Tuning a minibinder against a helix-turn-helix protein

The target is a helix-turn-helix domain-containing protein from Eubacteriales, possibly one domain of a longer chain. The site is a patch of helices and adjoining loops, where a 64-residue minibinder sits.

Target sequence: MSINERFFKTLEEKGIKASEIAKALNVNNSIISAWKTRGTNPPIEYTVQICKLLGISIEYYITGKDSNELSDEEQELLNFYRQLPEKEQLRELGRLEARAEMFKGKLSESKIG

Starting binder: QRLRRLRRAARQLARLVRLFEAYRREYPPDDDDDDDDEAERREFRRFARILKPEFPEALRAALQ

This is the structural model for those sequences.
């Protein structure tokens, strides 16, 4: 599935009209129609705006994979977790959960580390 | 921690390269004979600049 197909499929799924996209991107409706008719991808310059308008990730828009791509540190954490016996996995998960509950307000409020 | 910053920058760069490769499949060059390294580097810088709002910290270091 191309970016073009994914773009128009997402518009239909979410009930977003092409005119709303055209207005947000400051282009004529005919431009959006031409993308569909010609099967061309929207210009790459609009990618960040389109993804925000559609409510999808840039990775999904470009690749078509709904990957919750883990950062390298997140992947490393998962790798260590998987090396633990199951009993220890549950123990560490409980510890992590308790810590997350402690910092819940801080995560939603502060961006400063 | 300086090493943690370097690792984060490397991860973001790897993600950006993967996205660039997918982008080139979706937006192929007009001409099939594209062995011009300078043109590819220019395209990558343009691509990275467009995506900079999503990769702000490490790309600044990697693009310089």
């Amino acid at each position: 599935m191309s970016i073009n197909e994914r773009f128009f499929k997402t518009l239909e799924e979410k009930g977003i009209k092409a005119s709303e996209i055209a207005k947000a991107l400051n282009v004529n409706n005919s431009i959006i129609s031409a993308w569909k008719t010609r099967g061309t991808n929207p210009p790459i310059e609009y990618t960040v705006q389109i993804c925000k308008l559609l409510g999808i990730s840039i990775e999904y828009y470009i690749t078509g994979k709904d990957s919750n791509e883990l950062s390298d540190e997140e992947q490393e954490l998962l790798n260590f977790y998987r090396q633990l016996p199951e009993k220890e996995q549950l123990r560490e998960l409980g510890r992590l959960e308790a810590r997350a509950e402690m910092f819940k307000g801080k995560l939603s409020e502060s961006k400063i580390g | 921690q300086r090493l943690r910053r370097l690792r984060r920058a490397a991860r973001q760069l790897a993600r950006l390269v993967r996205l660039f490769e997918a982008y080139r499949r979706e937006y192929p060059p007009d001409d099939d004979d594209d062995d011009d390294d300078e043109a590819e580097r220019r395209e990558f810088r343009r691509f990275a600049r467009i995506l900079k709002p999503e990769f702000p910290e490490a790309l600044r270091a990697a693009l310089q």

All structures here are computed, and each verdict on binding is a prediction drawn from the modeled interface, not a measurement. Every mutant is built from and compared with the parent, the best design so far. Mutations are always in the binder, and target residues are identified as such.

1. The mutations are Arg4→Phe, Arg18→Lys, Tyr27→Ala and Phe55→His. Neither arginine has a steady contact, and Phe55 only grazes target Glu59. Tyr27, in a loop, rests against target Ile3 and Asn41 through Ile44, and hydrogen-bonds to the target's Pro42 backbone. The result is a predicted loss, with no reliable pose. Alanine offers neither the ring nor the hydroxyl, making it the likeliest cause, though it is not tested alone.

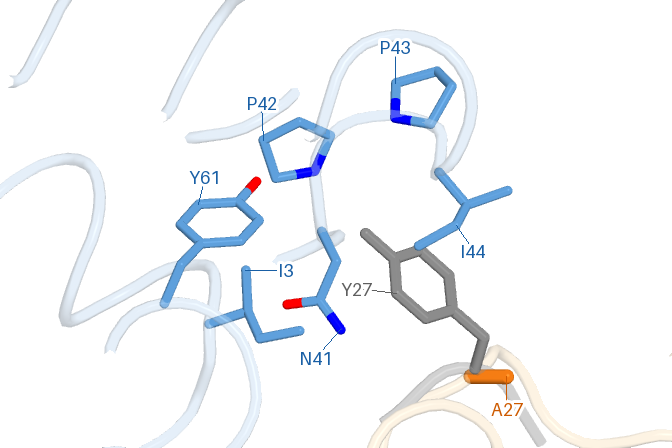
Tyr27→Ala near target Ile3 and Asn41 through Ile44, with the old side chain gray, the new one orange and target residues blue. These views use one predicted model apiece and draw its polar contacts as dashes; the text follows the consensus of the predictions, so the two can differ.

2. This mutant combines Leu13→Gly, Arg18→Glu and Ile50→Ala. Only Ile50, in the second helix, steadily touches the target, at Ile44 and Glu45. A predicted loss follows, and the binder's placement becomes uncertain. Alanine covers less surface, but glycine could also loosen the first helix.

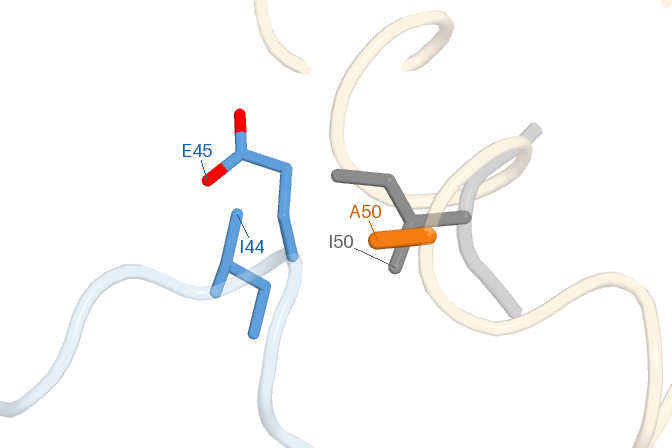
Ile50→Ala beside target Ile44 and Glu45.

3. Glu21→Val replaces a first-helix residue with no lasting target contact. It brings a predicted gain and becomes the parent. Valine makes no steady contact either, and binder Glu26 even drops its side-chain hydrogen bond to target Asn41, so the contacts do not explain the gain.

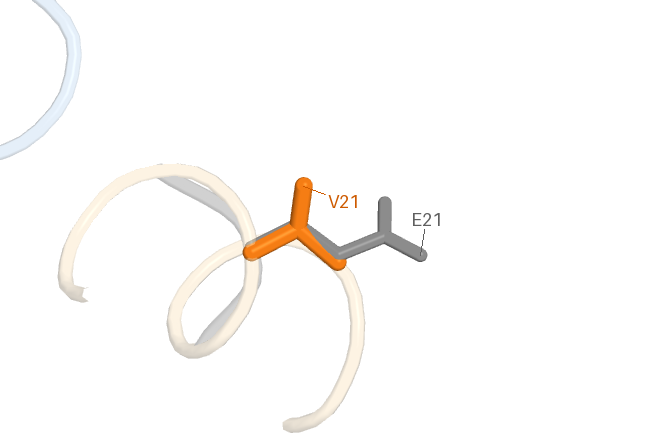
Glu21→Val, with no target residue close enough to draw.

4. Next come Arg4→Lys, Tyr23→Phe, Glu26→Asp and Phe47→Leu. Arg4 brushes target Lys104, Tyr23 lies on target Ile44, and Phe47 covers target Ile44 and Ile62. Glu26 packs against target Ile3 and hydrogen-bonds to its backbone, while its own backbone bonds to target Asn41. The predicted loss is large, with no dependable pose. Even conservative swaps can add up: aspartate may fall short of that backbone, while leucine gives up a broad aromatic face.

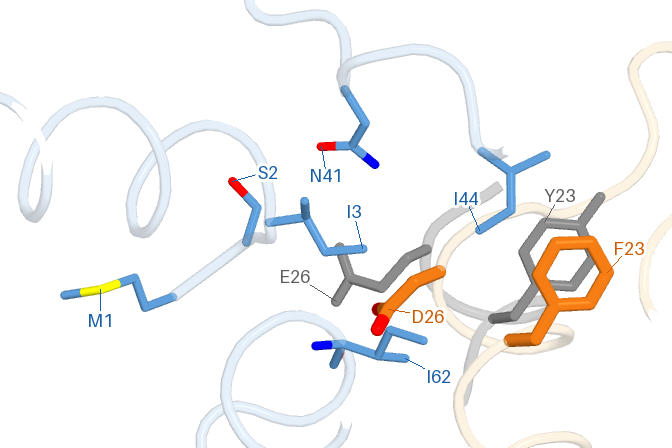
Glu26→Asp and Tyr23→Phe near target Ile3, Asn41, Ile44 and Ile62.

5. Leu19→Asn, Glu26→Tyr, Tyr27→Met and Phe55→Val are made together. Leu19 sits against target Glu59 and Ile62, Glu26 and Tyr27 both hold target backbone, and Phe55 skims target Glu59. The model gives a large predicted loss and cannot place the binder firmly. Plausibly, polar asparagine suits target Ile62 poorly, and neither tyrosine at 26 nor methionine at 27 reproduces the old hydrogen bonds.

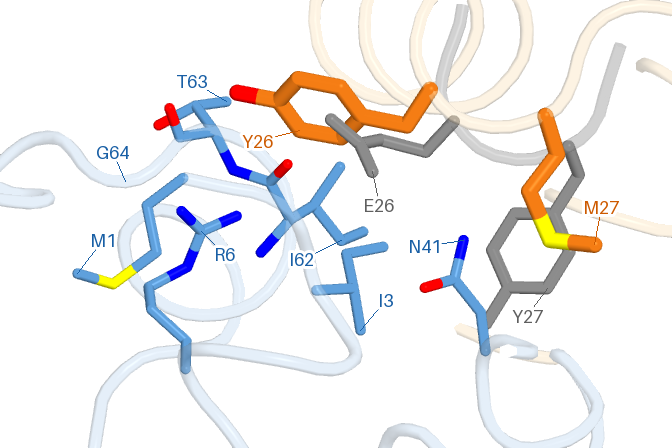
Glu26→Tyr and Tyr27→Met near target Ile3, Arg6, Asn41 and Ile62.

6. The mutations Glu26→Asn, Tyr27→Val and Arg46→Val alter the two residues bonded to target backbone and the arginine that forms a salt bridge with target Glu45. A large predicted loss results, without a trustworthy pose. Asparagine is shorter and uncharged, and valine cannot make side-chain polar bonds, so any of the three could be responsible.

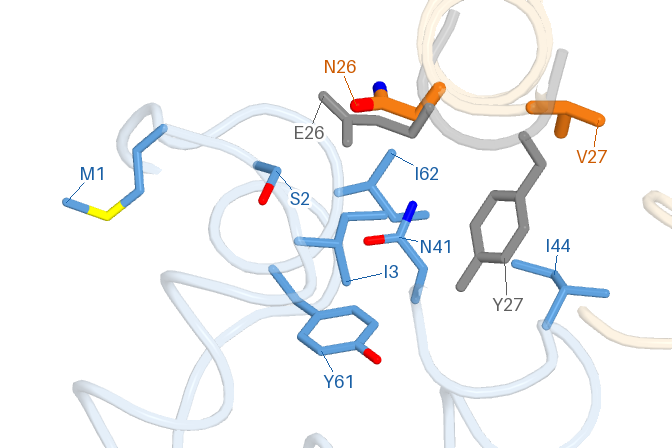
Glu26→Asn and Tyr27→Val near target Ile3, Asn41 and Ile44.

7. Ile50→Glu changes only the side chain resting on target Ile44 and Glu45. This is a predicted loss, and no clear pose emerges. The new carboxylate would face a hydrophobic side chain and a like charge, which suggests that position 50 is better left nonpolar.

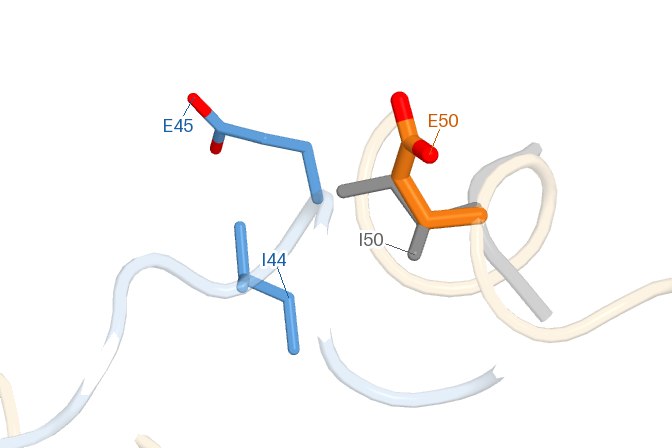
Ile50→Glu beside target Ile44 and Glu45.

8. This mutant carries Phe20→Tyr, Ala22→Glu, Ile50→Ala and Lys52→Phe. Phe20 and Lys52 have no steady contacts, Ala22 lightly touches target Ile62 and Thr63, and Ile50 covers target Ile44 and Glu45. The outcome is a predicted loss. The pose shifts: Glu22 leans on target Thr63, and Ala50 keeps target Ile44 but not Glu45. Binder Leu51 picks up target Ile44 and Thr47, and Glu26 regains its bond to target Asn41, but Tyr27 leaves target Ile3 and Glu54 leaves target Ile58. The new contacts apparently do not repay those surrendered.

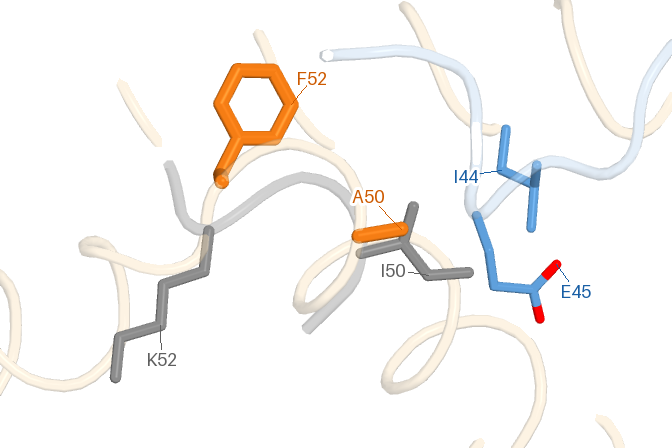
Ile50→Ala and Lys52→Phe, with target Ile44 and Glu45.

9. Arg46→Leu, on its own, replaces the salt-bridge partner of target Glu45. The predicted loss is large, and the pose is no longer well defined. Leucine suits a helix but cannot pair with a carboxylate, so the charge pair probably matters greatly. The same deficit could contribute in mutant 6.

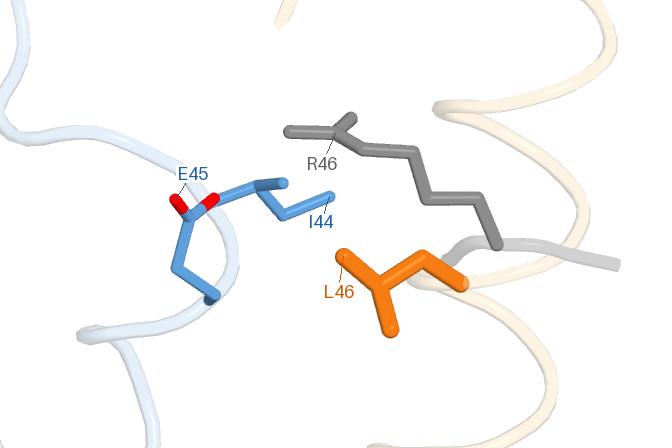
Arg46→Leu beside target Ile44 and Glu45.

10. Tyr23→Arg, Tyr27→Trp and Glu54→Lys change residues that lie on target Ile44, the target loop around Pro42 and target Ile58, respectively. Together they give a large predicted loss and no settled pose. Positive charges now face hydrophobic surface, and tryptophan is bulkier than tyrosine and lacks its hydroxyl. Each is a plausible cost.

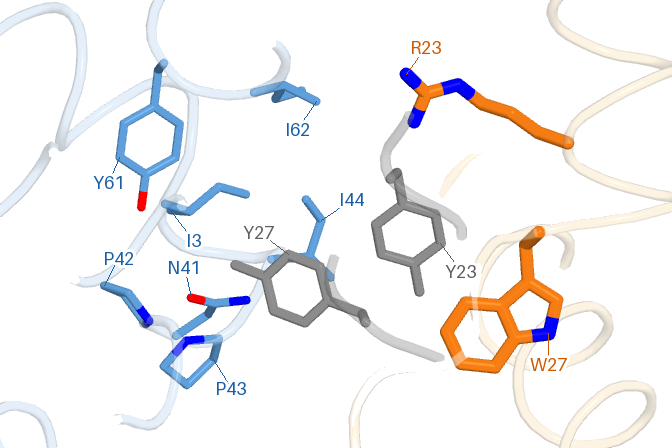
Tyr27→Trp and Tyr23→Arg near target Ile3, Pro42, Ile44 and Ile62.

11. The mutations are Ala14→Pro, Val17→Arg, Glu54→Val and Ala61→Val. Of the old residues, only Glu54 steadily meets the target, at Ile58. A predicted gain makes this the new parent. Val54 keeps that contact and the other three remain off the interface, while binder Glu26 recovers its side-chain bond to target Asn41 and Tyr27 reaches target Pro43. Valine is a natural match for isoleucine, but the credit cannot be divided. Proline usually disturbs a helix, so its inclusion is no general recipe.

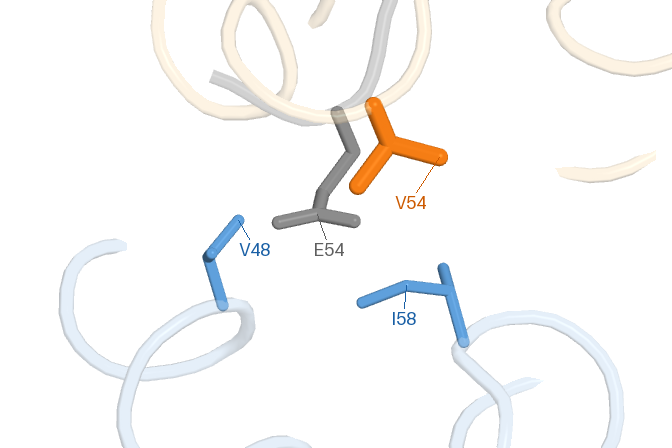
Glu54→Val beside target Val48 and Ile58.

12. Here Gln12→Arg and Ala22→Ser accompany Glu26→Lys. The Gln12 backbone bonds to target Asp72, Ala22 grazes target Ile62 and Thr63, and Glu26 hydrogen-bonds to target Ile3 and Asn41. The mutant shows a large predicted loss, with its placement unresolved. Charge reversal at 26 is the main suspect, since lysine cannot accept a hydrogen bond from a backbone NH as glutamate can.

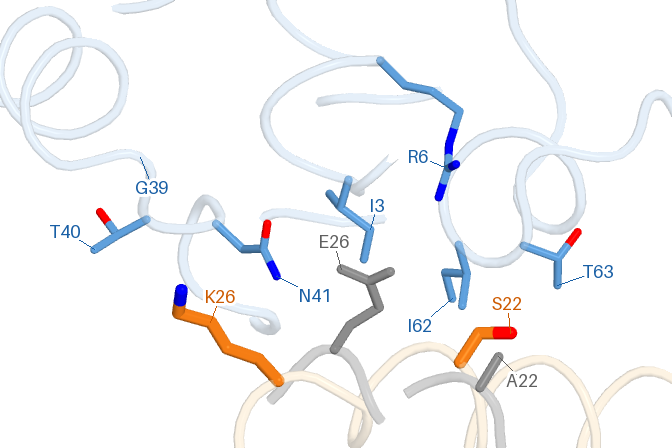
Glu26→Lys and Ala22→Ser near target Ile3, Arg6, Asn41 and Thr63.

13. Leu59→Ala trims a third-helix residue that has no steady contact with the target. The model returns a predicted gain, and the mutation is carried forward. Alanine also stays off the interface, leaving the benefit unexplained by contacts.

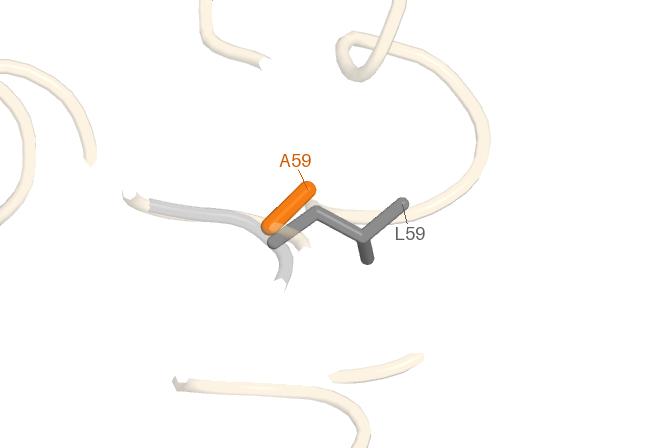
Leu59→Ala, with no target residue within drawing range.

14. This mutant joins Tyr27→Arg, Arg46→Gln, Ile50→Pro and Phe55→Ser. Tyr27 lies along the target's Pro42 loop, Arg46 pairs with target Glu45, Ile50 covers target Ile44 and Glu45, and Phe55 brushes target Ile58 and Glu59. There is a large predicted loss and no credible pose. Neutralizing position 46 may suffice, given mutant 9, but the ring at 27 is also gone and proline may kink the second helix.

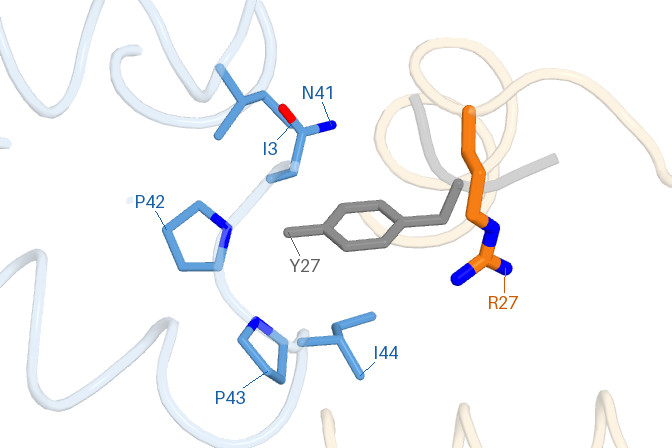
Tyr27→Arg near target Ile3 and Asn41 through Ile44.

15. Gln1→Ser, Asp32→Pro and Glu43→Asp fall at the N-terminus, in a loop and in the second helix, all without steady target contacts. They yield a predicted gain and form the next parent. None of the new residues engages the target, and binder Tyr27 stops packing against target Pro42, though it keeps the hydrogen bond. Proline might stiffen the loop, but the contacts offer no explanation.

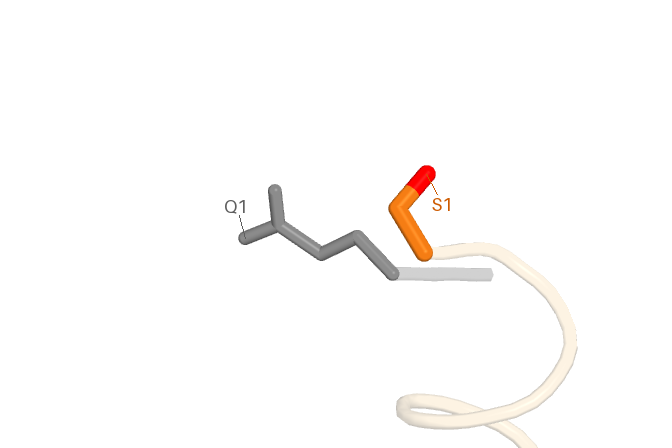
Gln1→Ser, with no target residue near enough to show.

16. The mutations are Leu19→Glu, Tyr23→Ile, Glu26→Met and Phe55→Met. Leu19 meets target Glu59 and Ile62, Tyr23 rests on target Ile44, Glu26 engages target Ser2, Ile3 and Asn41, and Phe55 just reaches target Glu59. The prediction is a large loss, with no stable placement. Glutamate at 19 may repel target Glu59, and methionine at 26 cannot stand in for a carboxylate.

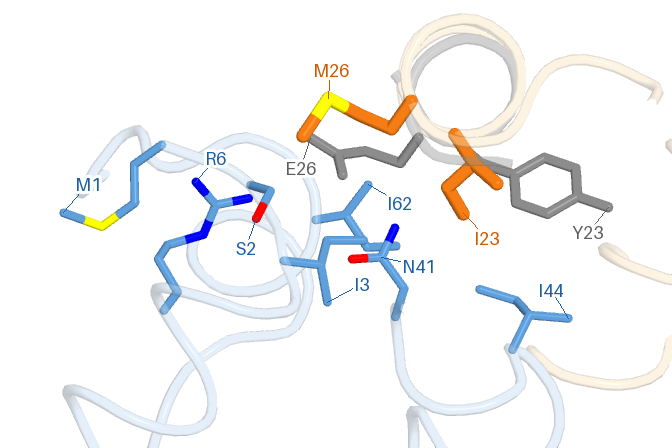
Glu26→Met and Tyr23→Ile near target Ser2, Ile3, Asn41 and Ile44.

17. Leu19→Lys, Tyr27→Trp, Phe47→Ile and Val54→Trp are combined. Leu19 and Phe47 share target Ile62, Tyr27 and Phe47 share target Ile44, and Val54 now touches target Val48 as well as Ile58. A large predicted loss ensues, and the pose is uncertain. Lysine could pair with target Glu59 but is a poor cover for target Ile62, and the tryptophans may crowd the surface. Hydrophobicity probably helps only when the shape fits.

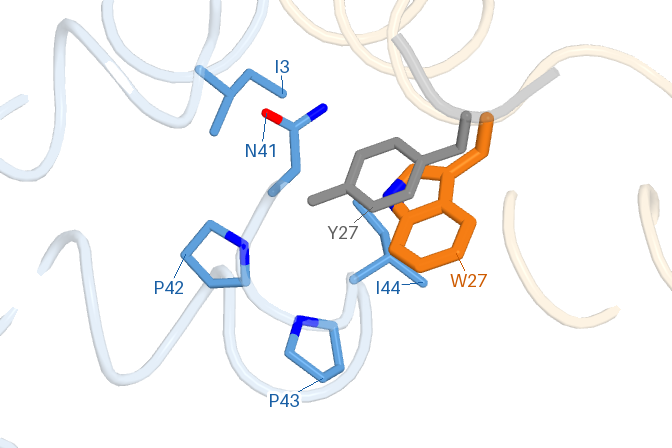
Tyr27→Trp near target Ile3 and Asn41 through Ile44.

18. Leu51→Ala shortens a second-helix side chain that lies against target Ile58. By itself, it causes a large predicted loss. Alanine only skims target Val48 and Ile58. Binder Leu19 and Phe55 now pack against target Ile58, while Glu26 loses its bond to the target's Ile3 backbone. Leucine's bulk seems to seat the binder, with effects reaching across the interface.

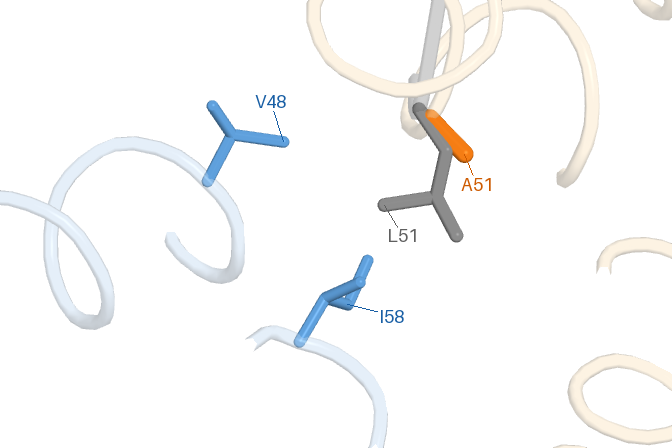
Leu51→Ala beside target Val48 and Ile58.

19. Val54→Ala shortens the side chain touching target Val48 and Ile58. Predicted binding is essentially unchanged, and the parent keeps valine. Alanine only grazes target Ile58, while binder Leu51 adds a contact with target Thr47. Position 54 thus appears far less dependent on bulk than 51, which cautions against crediting valine's packing for the gain in mutant 11.

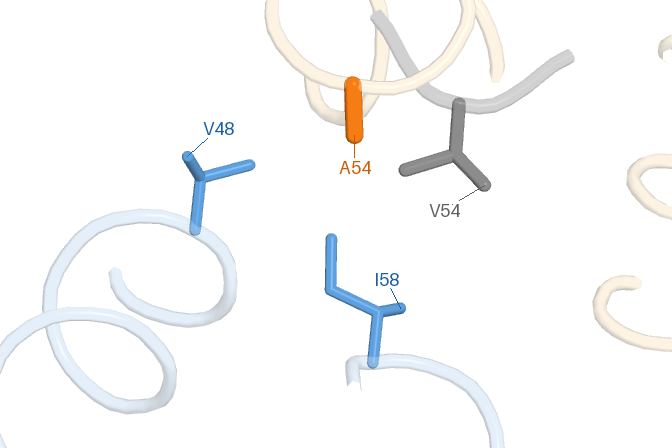
Val54→Ala beside target Val48 and Ile58.

The best design overall is mutant 15, with a confidently modeled interface and a large predicted gain over the start. It carries Gln1→Ser, Ala14→Pro, Val17→Arg, Glu21→Val, Asp32→Pro, Glu43→Asp, Glu54→Val, Leu59→Ala and Ala61→Val. Of these, only position 54 steadily touches the target, so much of the improvement may be indirect.

Final binder: SRLRRLRRAARQLPRLRRLFVAYRREYPPDDPDDDDDEAERRDFRRFARILKPVFPEAARVALQ

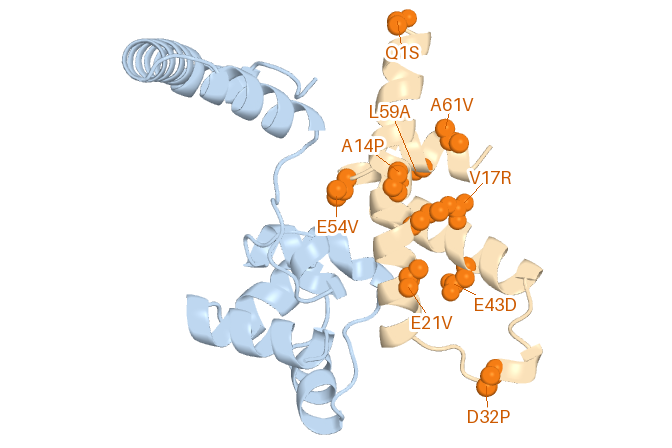
The final complex, with the target pale blue, the binder pale orange and side chains that differ from the start as orange spheres.

The predictions favor a binder that covers the target's Ile44, Ile58 and Ile62 with well-fitted nonpolar side chains and pairs its nearby acids with arginines. Single mutations give the firmest support for binder Arg46 opposite target Glu45, a full-sized leucine at 51 against target Ile58, and isoleucine rather than an acid at 50. Position 54 accepts either valine or alanine.

The favored design also keeps Leu19, Tyr23 and Phe47 on the hydrophobic patch, with Glu26 and Tyr27 hydrogen-bonded to the target backbone at Ile3 and Pro42. Every mutant altering these shows a predicted loss, though always with other mutations present. Binder Arg11 and Arg15 pair with target Asp72 and Glu59, and Pro53 rests on target Val48, but these positions are untested. The predictions argue against removing the charge at 46, shrinking 51, adding charges over the hydrophobic patch or reshaping several contact residues at once.